# Designing a minibinder against the YwqJ-like deaminase from Burkholderiales

Target, the YwqJ-like deaminase: MTKNSLTIHQIKAAANEYAISTRDKNTDNRMMSLAISSDAKLKVFAMSGGIAPPDGTVDPTKPYPQYLQLFEPKAPWRSLQVPGPANRPYSVCSEAHIWLELMGRGRNPRHYTLVSFNRLGIIAAPCANCSLWVENAFGAVYKETTSYAGHDRQRP

Starting binder: VSFESDTPEARALRLRRLLFVAEEVGFSPEAIRRIVERFERESFPTDDEFIRFLIAVVKEERASQ

Co-folded model of the target and the binder:
Amino acid sequence: MTKNSLTIHQIKAAANEYAISTRDKNTDNRMMSLAISSDAKLKVFAMSGGIAPPDGTVDPTKPYPQYLQLFEPKAPWRSLQVPGPANRPYSVCSEAHIWLELMGRGRNPRHYTLVSFNRLGIIAAPCANCSLWVENAFGAVYKETTSYAGHDRQRP
Amino acid sequence: VSFESDTPEARALRLRRLLFVAEEVGFSPEAIRRIVERFERESFPTDDEFIRFLIAVVKEERASQ
Repeated sequence: MTKNSLTIHQIKAAANEYAISTRDKNTDNRMMSLAISSDAKLKVFAMSGGIAPPDGTVDPTKPYPQYLQLFEPKAPWRSLQVPGPANRPYSVCSEAHIWLELMGRGRNPRHYTLVSFNRLGIIAAPCANCSLWVENAFGAVYKETTSYAGHDRQRP
Repeated sequence: VSFESDTPEARALRLRRLLFVAEEVGFSPEAIRRIVERFERESFPTDDEFIRFLIAVVKEERASQ
């Protein structure tokens, strides 16, 4: 297990930066996630939502989402009870999309810190579905609030 | 669109991607050999056409297992 050198400032700055830069595309207030490498040089971004677009149409000329679905049989949520506690598919969360993106790029999720946030850049904890698997799948999961105060300062 | 999208360099990168996906999905050496033989018979003017090919061959090999 690799220790993460990321600071809380770096994580929050990245979340805010991506929330601002994508705000015009996120009119539905979709949750967002970043995976940030331990050296902060690589960032992977995803939003929540089903594999099918929100309006139910699919652009058949764009095969990339279907390519990512090839990795779903290996997903960490595949062994979990269906339906999940949030009563929706595990694969709709931005955290699941991040996992698939990393796999599609040949990257190991255990080398990344996961952070999730809303359209305003406010850090959010993983939902009830994703909380069952993200801690075991990623190297670290950044959360603003815990029952243990020291968790807010996991890094300098 | 020109054939620079199916240049020898592009084909090498596409073969590497194909082998990566086949390994991650867990195909046998025999299945990988079949998939590579199909790849060698195909021509891909765009990355989208290659991605569609990749999806199709993976689904077909899974179905045959």

All structures and binding outcomes here are model predictions, so experiments might show something different.

## Mutant 1

Problem: The starting binder is the first baseline. How does it fare with V21I and E24F, both in helix 1?

Solution: The mutant scores above the baseline. Binder E24 touches only target F71, whereas F24 also reaches K74, W99 and M103. Binder position 21 trades target Y67 for F71 and G104. The pose shifts, moving binder F20 from target F71 toward M103 and R107. An aromatic ring plausibly suits this largely nonpolar patch better than a carboxylate, though neither mutation is tested alone. Both carry forward.

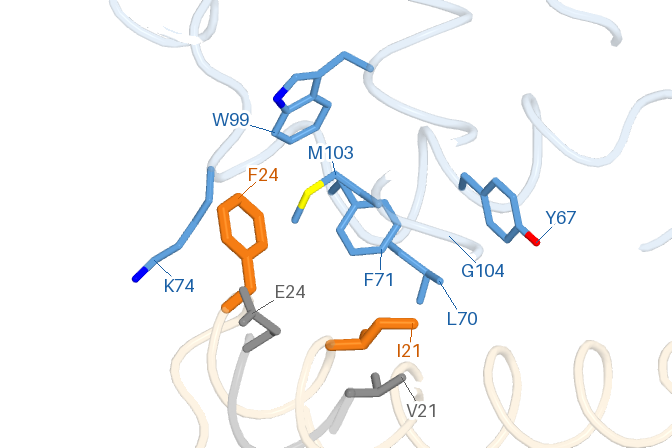
E24F and V21I near target Y67, F71, W99 and M103, with old side chains gray, new ones orange and target residues blue. In every panel, a dashed line is a polar contact in that particular model; only those that persist from model to model count as bonds in the text.

## Mutant 2

Problem: What happens when F20R and F24I in helix 1 accompany R52L and V58R in helix 3?

Solution: The combination is inferior by the score and is dropped. It cannot be placed reliably on the target, so its contacts are unknown. In the baseline, binder F20 and F24 lie against target M103 and its neighbors, binder V58 meets target L70, and binder R52 has no stable partner. Losing the rings and adding charge at nonpolar contacts could each hurt.

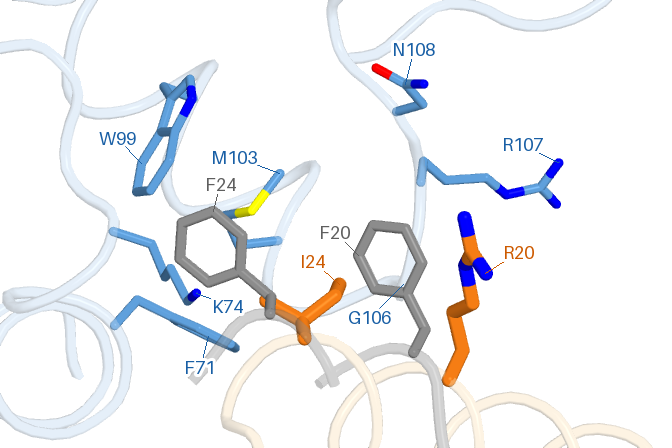
F24I and F20R with target F71, W99, M103 and R107.

## Mutant 3

Problem: How does pairing R17E in helix 1 with R52W in helix 3 affect the design?

Solution: It scores far below the baseline, which stays. No dependable binding arrangement emerges. Binder R17 normally hydrogen-bonds to the backbone of target G104 and rests against R105, while binder R52 makes no lasting contact. That makes R17E the likelier cause, although this pair cannot prove it.

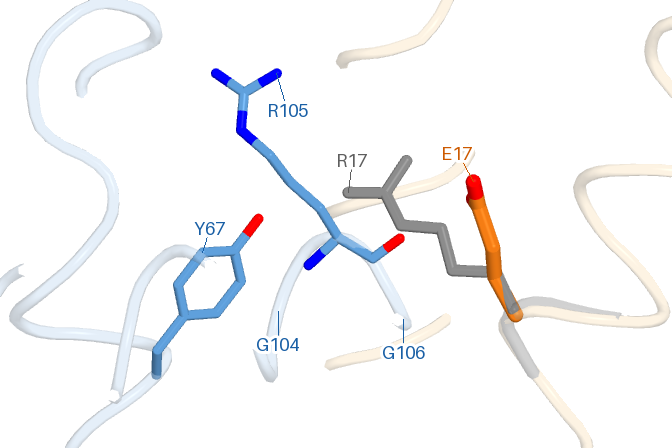
R17E overlaid on the baseline pose, near target Y67, G104 and R105.

## Mutant 4

Problem: What does the charge reversal R17E do on its own?

Solution: This mutant is far inferior by the score and is discarded, so R17E suffices for a large loss. The pose is again uncertain. Glutamate cannot donate a hydrogen bond to the backbone carbonyl of target G104. That residue also ends a helix, where exposed carbonyls generally favor a positive charge, which may add to the penalty.

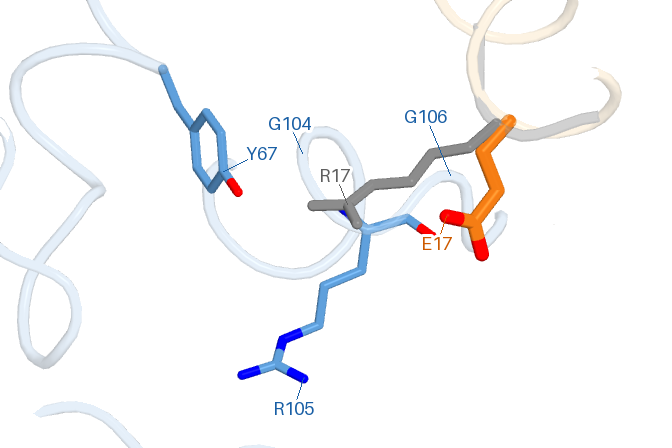
R17E alone, superimposed on the baseline pose beside target G104, R105 and G106.

## Mutant 5

Problem: R17M puts a long, uncharged side chain at the same position. How does it compare?

Solution: It also scores far below the baseline, and R17 stays. The mutant has no trustworthy pose. Methionine offers flexibility and nonpolar surface, but neither charge nor a donor for target G104. The trouble with glutamate therefore seems to go beyond its negative charge: arginine itself contributes something.

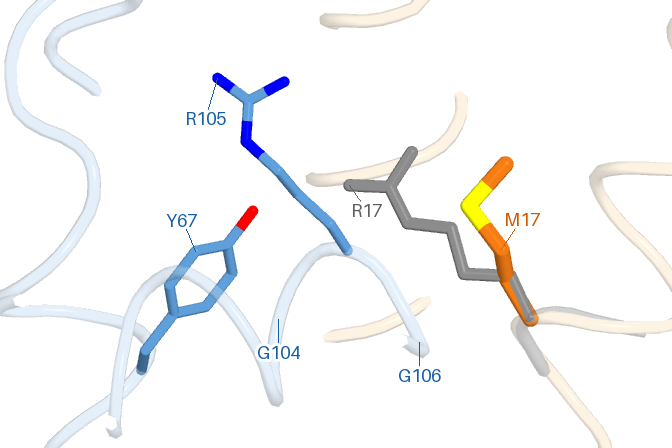
R17M placed on the baseline pose, with target Y67, G104 and R105.

## Mutant 6

Problem: What follows from V25N, which makes a helix 1 side chain polar?

Solution: The mutant is far superior by the score and becomes the baseline. Binder V25 only grazes target L70 and K74, but N25 hydrogen-bonds to the L70 backbone. Helix 3 also gains contacts, with binder I51, L54 and I55 meeting target Q66, L70 and Q69, respectively. The amide probably satisfies an exposed backbone group and helps seat both helices.

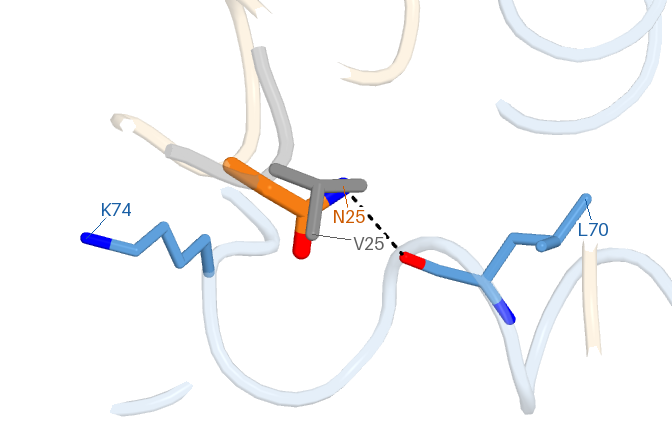
V25N beside target L70 and K74.

## Mutant 7

Problem: F20A trims a helix 1 side chain to a methyl group. What is the effect?

Solution: The score falls far below the baseline's, so F20 is retained. Its ring covers target M103 and the loop residues G106, R107 and N108, and with alanine the binder finds no convincing placement. A methyl group is presumably too small to span that surface.

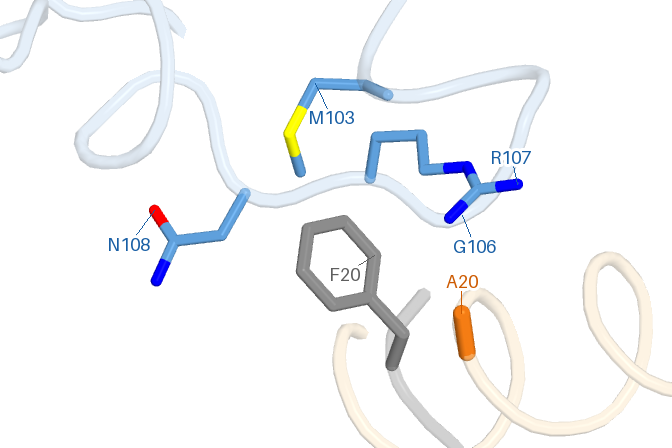
F20A with target M103, G106, R107 and N108.

## Mutant 8

Problem: How does the design respond to K59L in helix 3?

Solution: By the score it is far inferior, and the baseline stands. Binder K59 hydrogen-bonds to target Q69 and lies against it, whereas leucine hardly reaches it. Binder L54 and I55 also lose target L70 and Q69, respectively. A new bond from the binder's N25 backbone to target K74 apparently cannot offset the looser hold of helix 3.

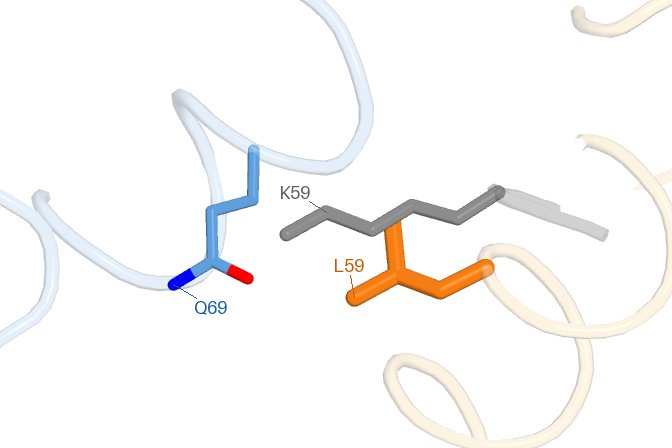
K59L next to target Q69.

## Mutant 9

Problem: Where does a mutant with R17L in helix 1 and V58S in helix 3 stand?

Solution: It scores far below the baseline and is set aside. Binder L17 lacks the hydrogen bond to target G104, and the small, polar S58 only brushes target L70. Binder K59 and R62 lose their hydrogen bonds around target Q69 and L70 too. The result fits the earlier R17 losses, leaving the share of V58S unknown.

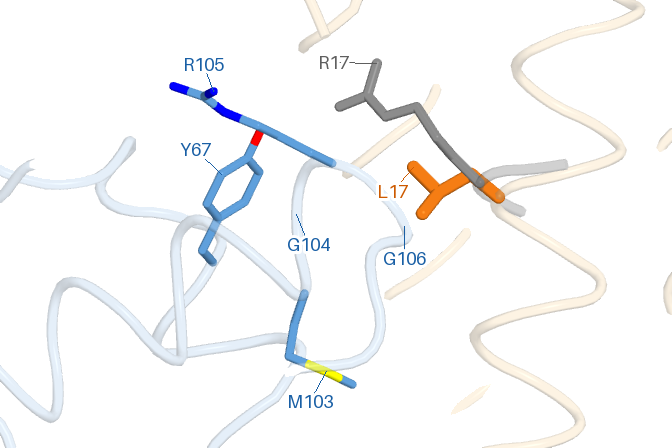
R17L near target M103, G104, R105 and G106.

## Mutant 10

Problem: L13D introduces an acid into helix 1. What is the outcome?

Solution: The mutant scores above the baseline, and D13 carries forward. Neither leucine nor aspartate contacts the target steadily here, but binder R16 gains a hydrogen bond to the backbone of target R105. The benefit may be indirect, through positioning R16 or easing the crowding of positive charge nearby.

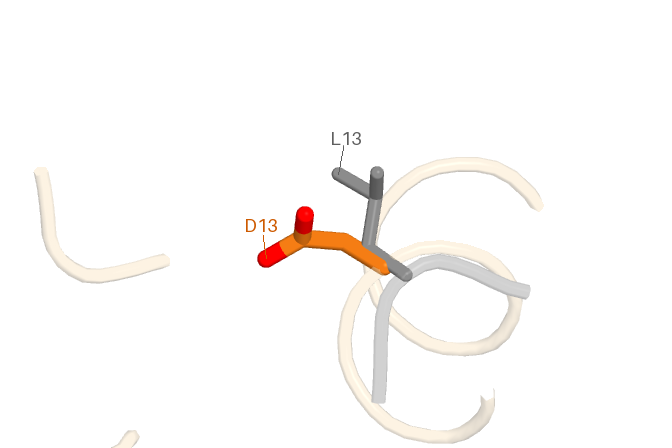
L13D, with no target residue close enough to be drawn.

## Mutant 11

Problem: What results from combining F24M in helix 1 with K59N in helix 3?

Solution: The pair is far inferior by the score, and neither is kept. Binder M24 still meets target F71, K74 and M103 but misses W99. Binder N59 loses the bond to target Q69, probably because asparagine is too short, and binder I55 and R62 lose packing as well. Either mutation could contribute.

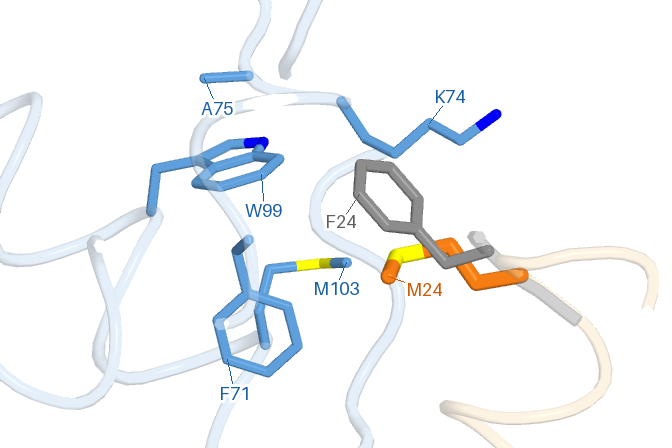
F24M among target F71, K74, W99 and M103.

## Mutant 12

Problem: F24V shrinks a helix 1 side chain while I55F enlarges one in helix 3. How does this fare?

Solution: The mutant scores far below the baseline and is rejected. Binder V24 keeps target K74 and M103 but gives up F71 and W99. Binder F55 keeps target Q69 and L70 but loses Q66, and the hydrogen bond from binder K59 disappears. Added bulk at one site does not seem to replace bulk removed at another.

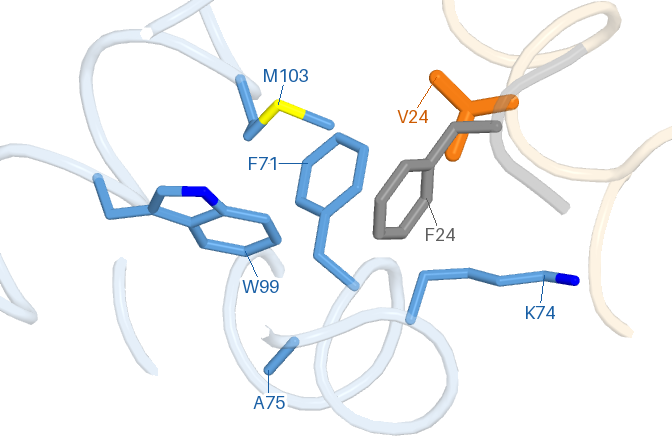
F24V with target F71, K74, W99 and M103.

## Mutant 13

Problem: What do the loop mutations F3Y, T7S and T46S do together with E61Y in helix 3?

Solution: The set is superior by the score, and all four enter the baseline. Binder Y3 comes into faint contact with target R105, while the other positions have no consistent target partner before or after. The contacts do not explain this gain.

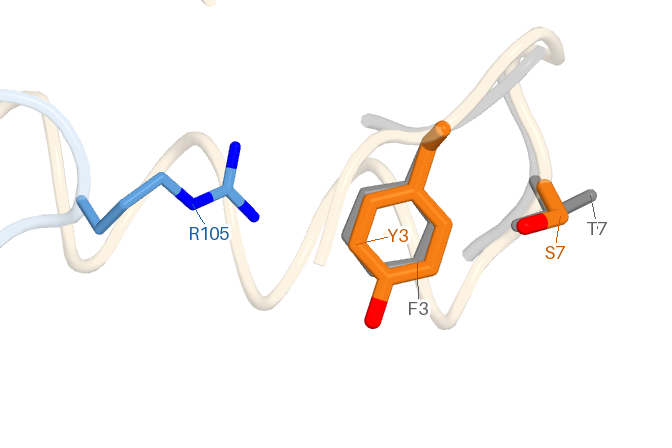
F3Y and T7S with target R105.

## Mutant 14

Problem: How do the adjacent helix 1 mutations R16Q and R17K compare with the baseline?

Solution: They score far below it, so both arginines remain. Binder Q16 loses the hydrogen bonds that R16 makes to the backbone of target R105 and G106. Binder K17 still touches target R105 but no longer bonds to G104. The pose shifts, and binder N25 loses its bond to target L70. Backbone bonding appears to matter more than relieving the repulsion between binder R16 and target R107.

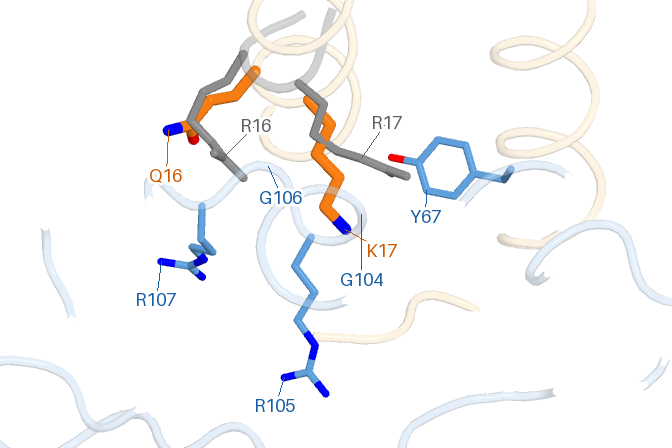
R17K and R16Q beside target G104, R105, G106 and R107.

## Mutant 15

Problem: Consider R17Q in helix 1, G26E in a loop, and D47W and R62I in helix 3. What happens?

Solution: This mutant is far inferior by the score and is not adopted. Binder Q17 preserves the bond to target G104, and position 26 remains marginal to the interface. Binder W47 exchanges a salt bridge with target R105 for contact with Y64, while I62 forfeits the bonds to the target's Q69 and L70 backbone. Binder N25 and K59 lose their hydrogen bonds too. These polar losses plausibly add up, but no single mutation can be blamed.

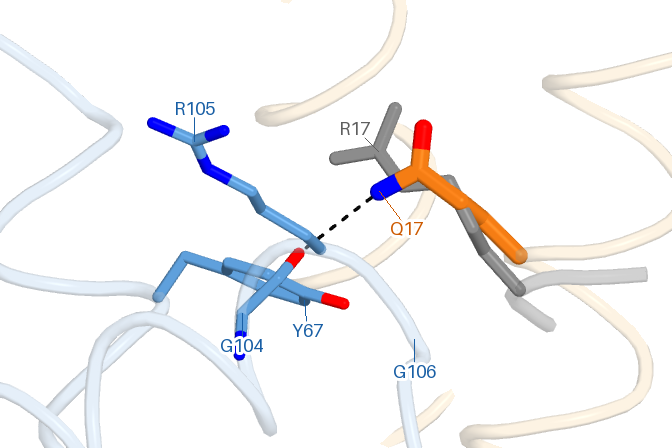
R17Q near target Y67, G104 and R105.

## Mutant 16

Problem: What is the effect of an aromatic ring in helix 3, through I51F?

Solution: The design scores far below the baseline, which keeps I51. Isoleucine sits against target Q66 and Y67, and phenylalanine adds P63 and L70. The contacts alone do not explain the drop, though the rigid ring may fit this space poorly.

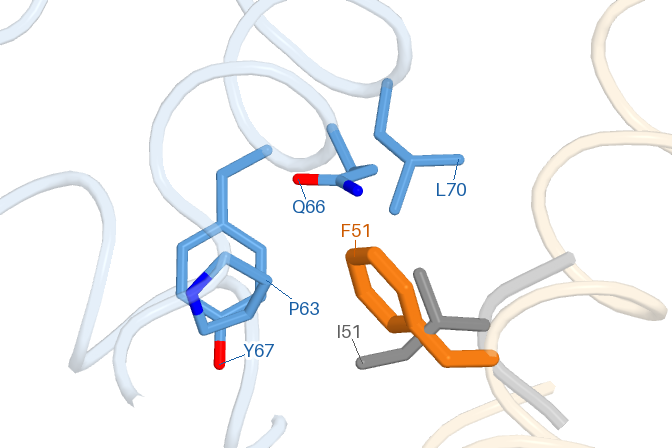
I51F with target P63, Q66, Y67 and L70.

## Mutant 17

Problem: How does F24M in helix 1 fare by itself?

Solution: It is inferior by the score, so F24 stays. Methionine retains target M103 but loses F71, K74 and W99, although binder I21 and I51 pick up contacts elsewhere. In line with the isoleucine and valine mutants, this suggests that the patch prefers a broad aromatic face to an aliphatic chain.

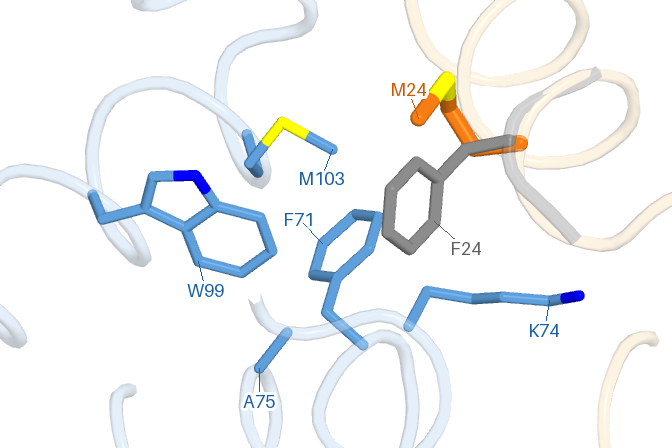
F24M alone, near target F71, K74, W99 and M103.

## Mutant 18

Problem: I51V shortens a helix 3 side chain by one carbon. What does that do?

Solution: The mutant scores below the baseline and is dropped. Binder V51 keeps target Q66 but loses Y67, while binder I21 gains target L70. Since a larger and a smaller residue both fare worse, isoleucine seems to match the available space.

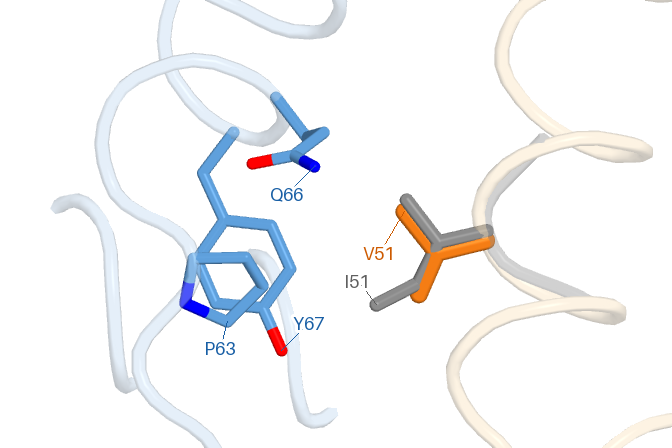
I51V beside target P63, Q66 and Y67.

## The best design and what the target favors

Mutant 13 is the best overall. It carries F3Y, T7S, L13D, V21I, E24F, V25N, T46S and E61Y, scores far above the starting binder, and has a confidently predicted interface.

Final binder: VSYESDSPEARADRLRRLLFIAEFNGFSPEAIRRIVERFERESFPSDDEFIRFLIAVVKEYRASQ

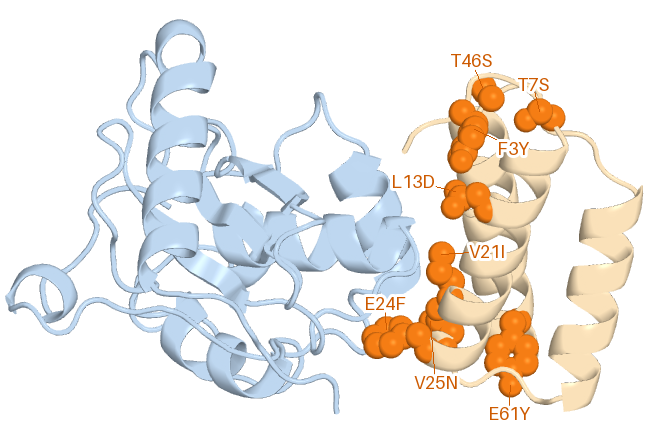
The whole final complex, with the target pale blue, the binder pale orange and side chains that differ from the start as orange spheres.

The predictions favor a closely fitted nonpolar center. On binder helix 1, F20 covers target M103 and the following loop, F24 meets target F71, K74, W99 and M103, and I21 touches target F71. On helix 3, the aliphatic I51, L54, I55 and V58 line the target helix from Q66 to L70.

Around that center, the predictions favor hydrogen-bond donors, mostly aimed at the target's backbone. Binder R16 and R17 engage target G104 to G106, binder N25 engages target L70, and binder R62 engages target Q69 and L70. Binder K59 also bonds to target Q69. In the final model, acidic binder residues D13 and D47 form salt bridges with target R105.

The clearest changes to avoid, each predicted to hurt on its own, are glutamate or methionine at binder position 17, removal of the ring at 20 or 24, leucine at 59, and phenylalanine or valine at 51. More nonpolar contact is not enough by itself: the favored designs match side-chain shape to each site and keep the surrounding hydrogen bonds intact.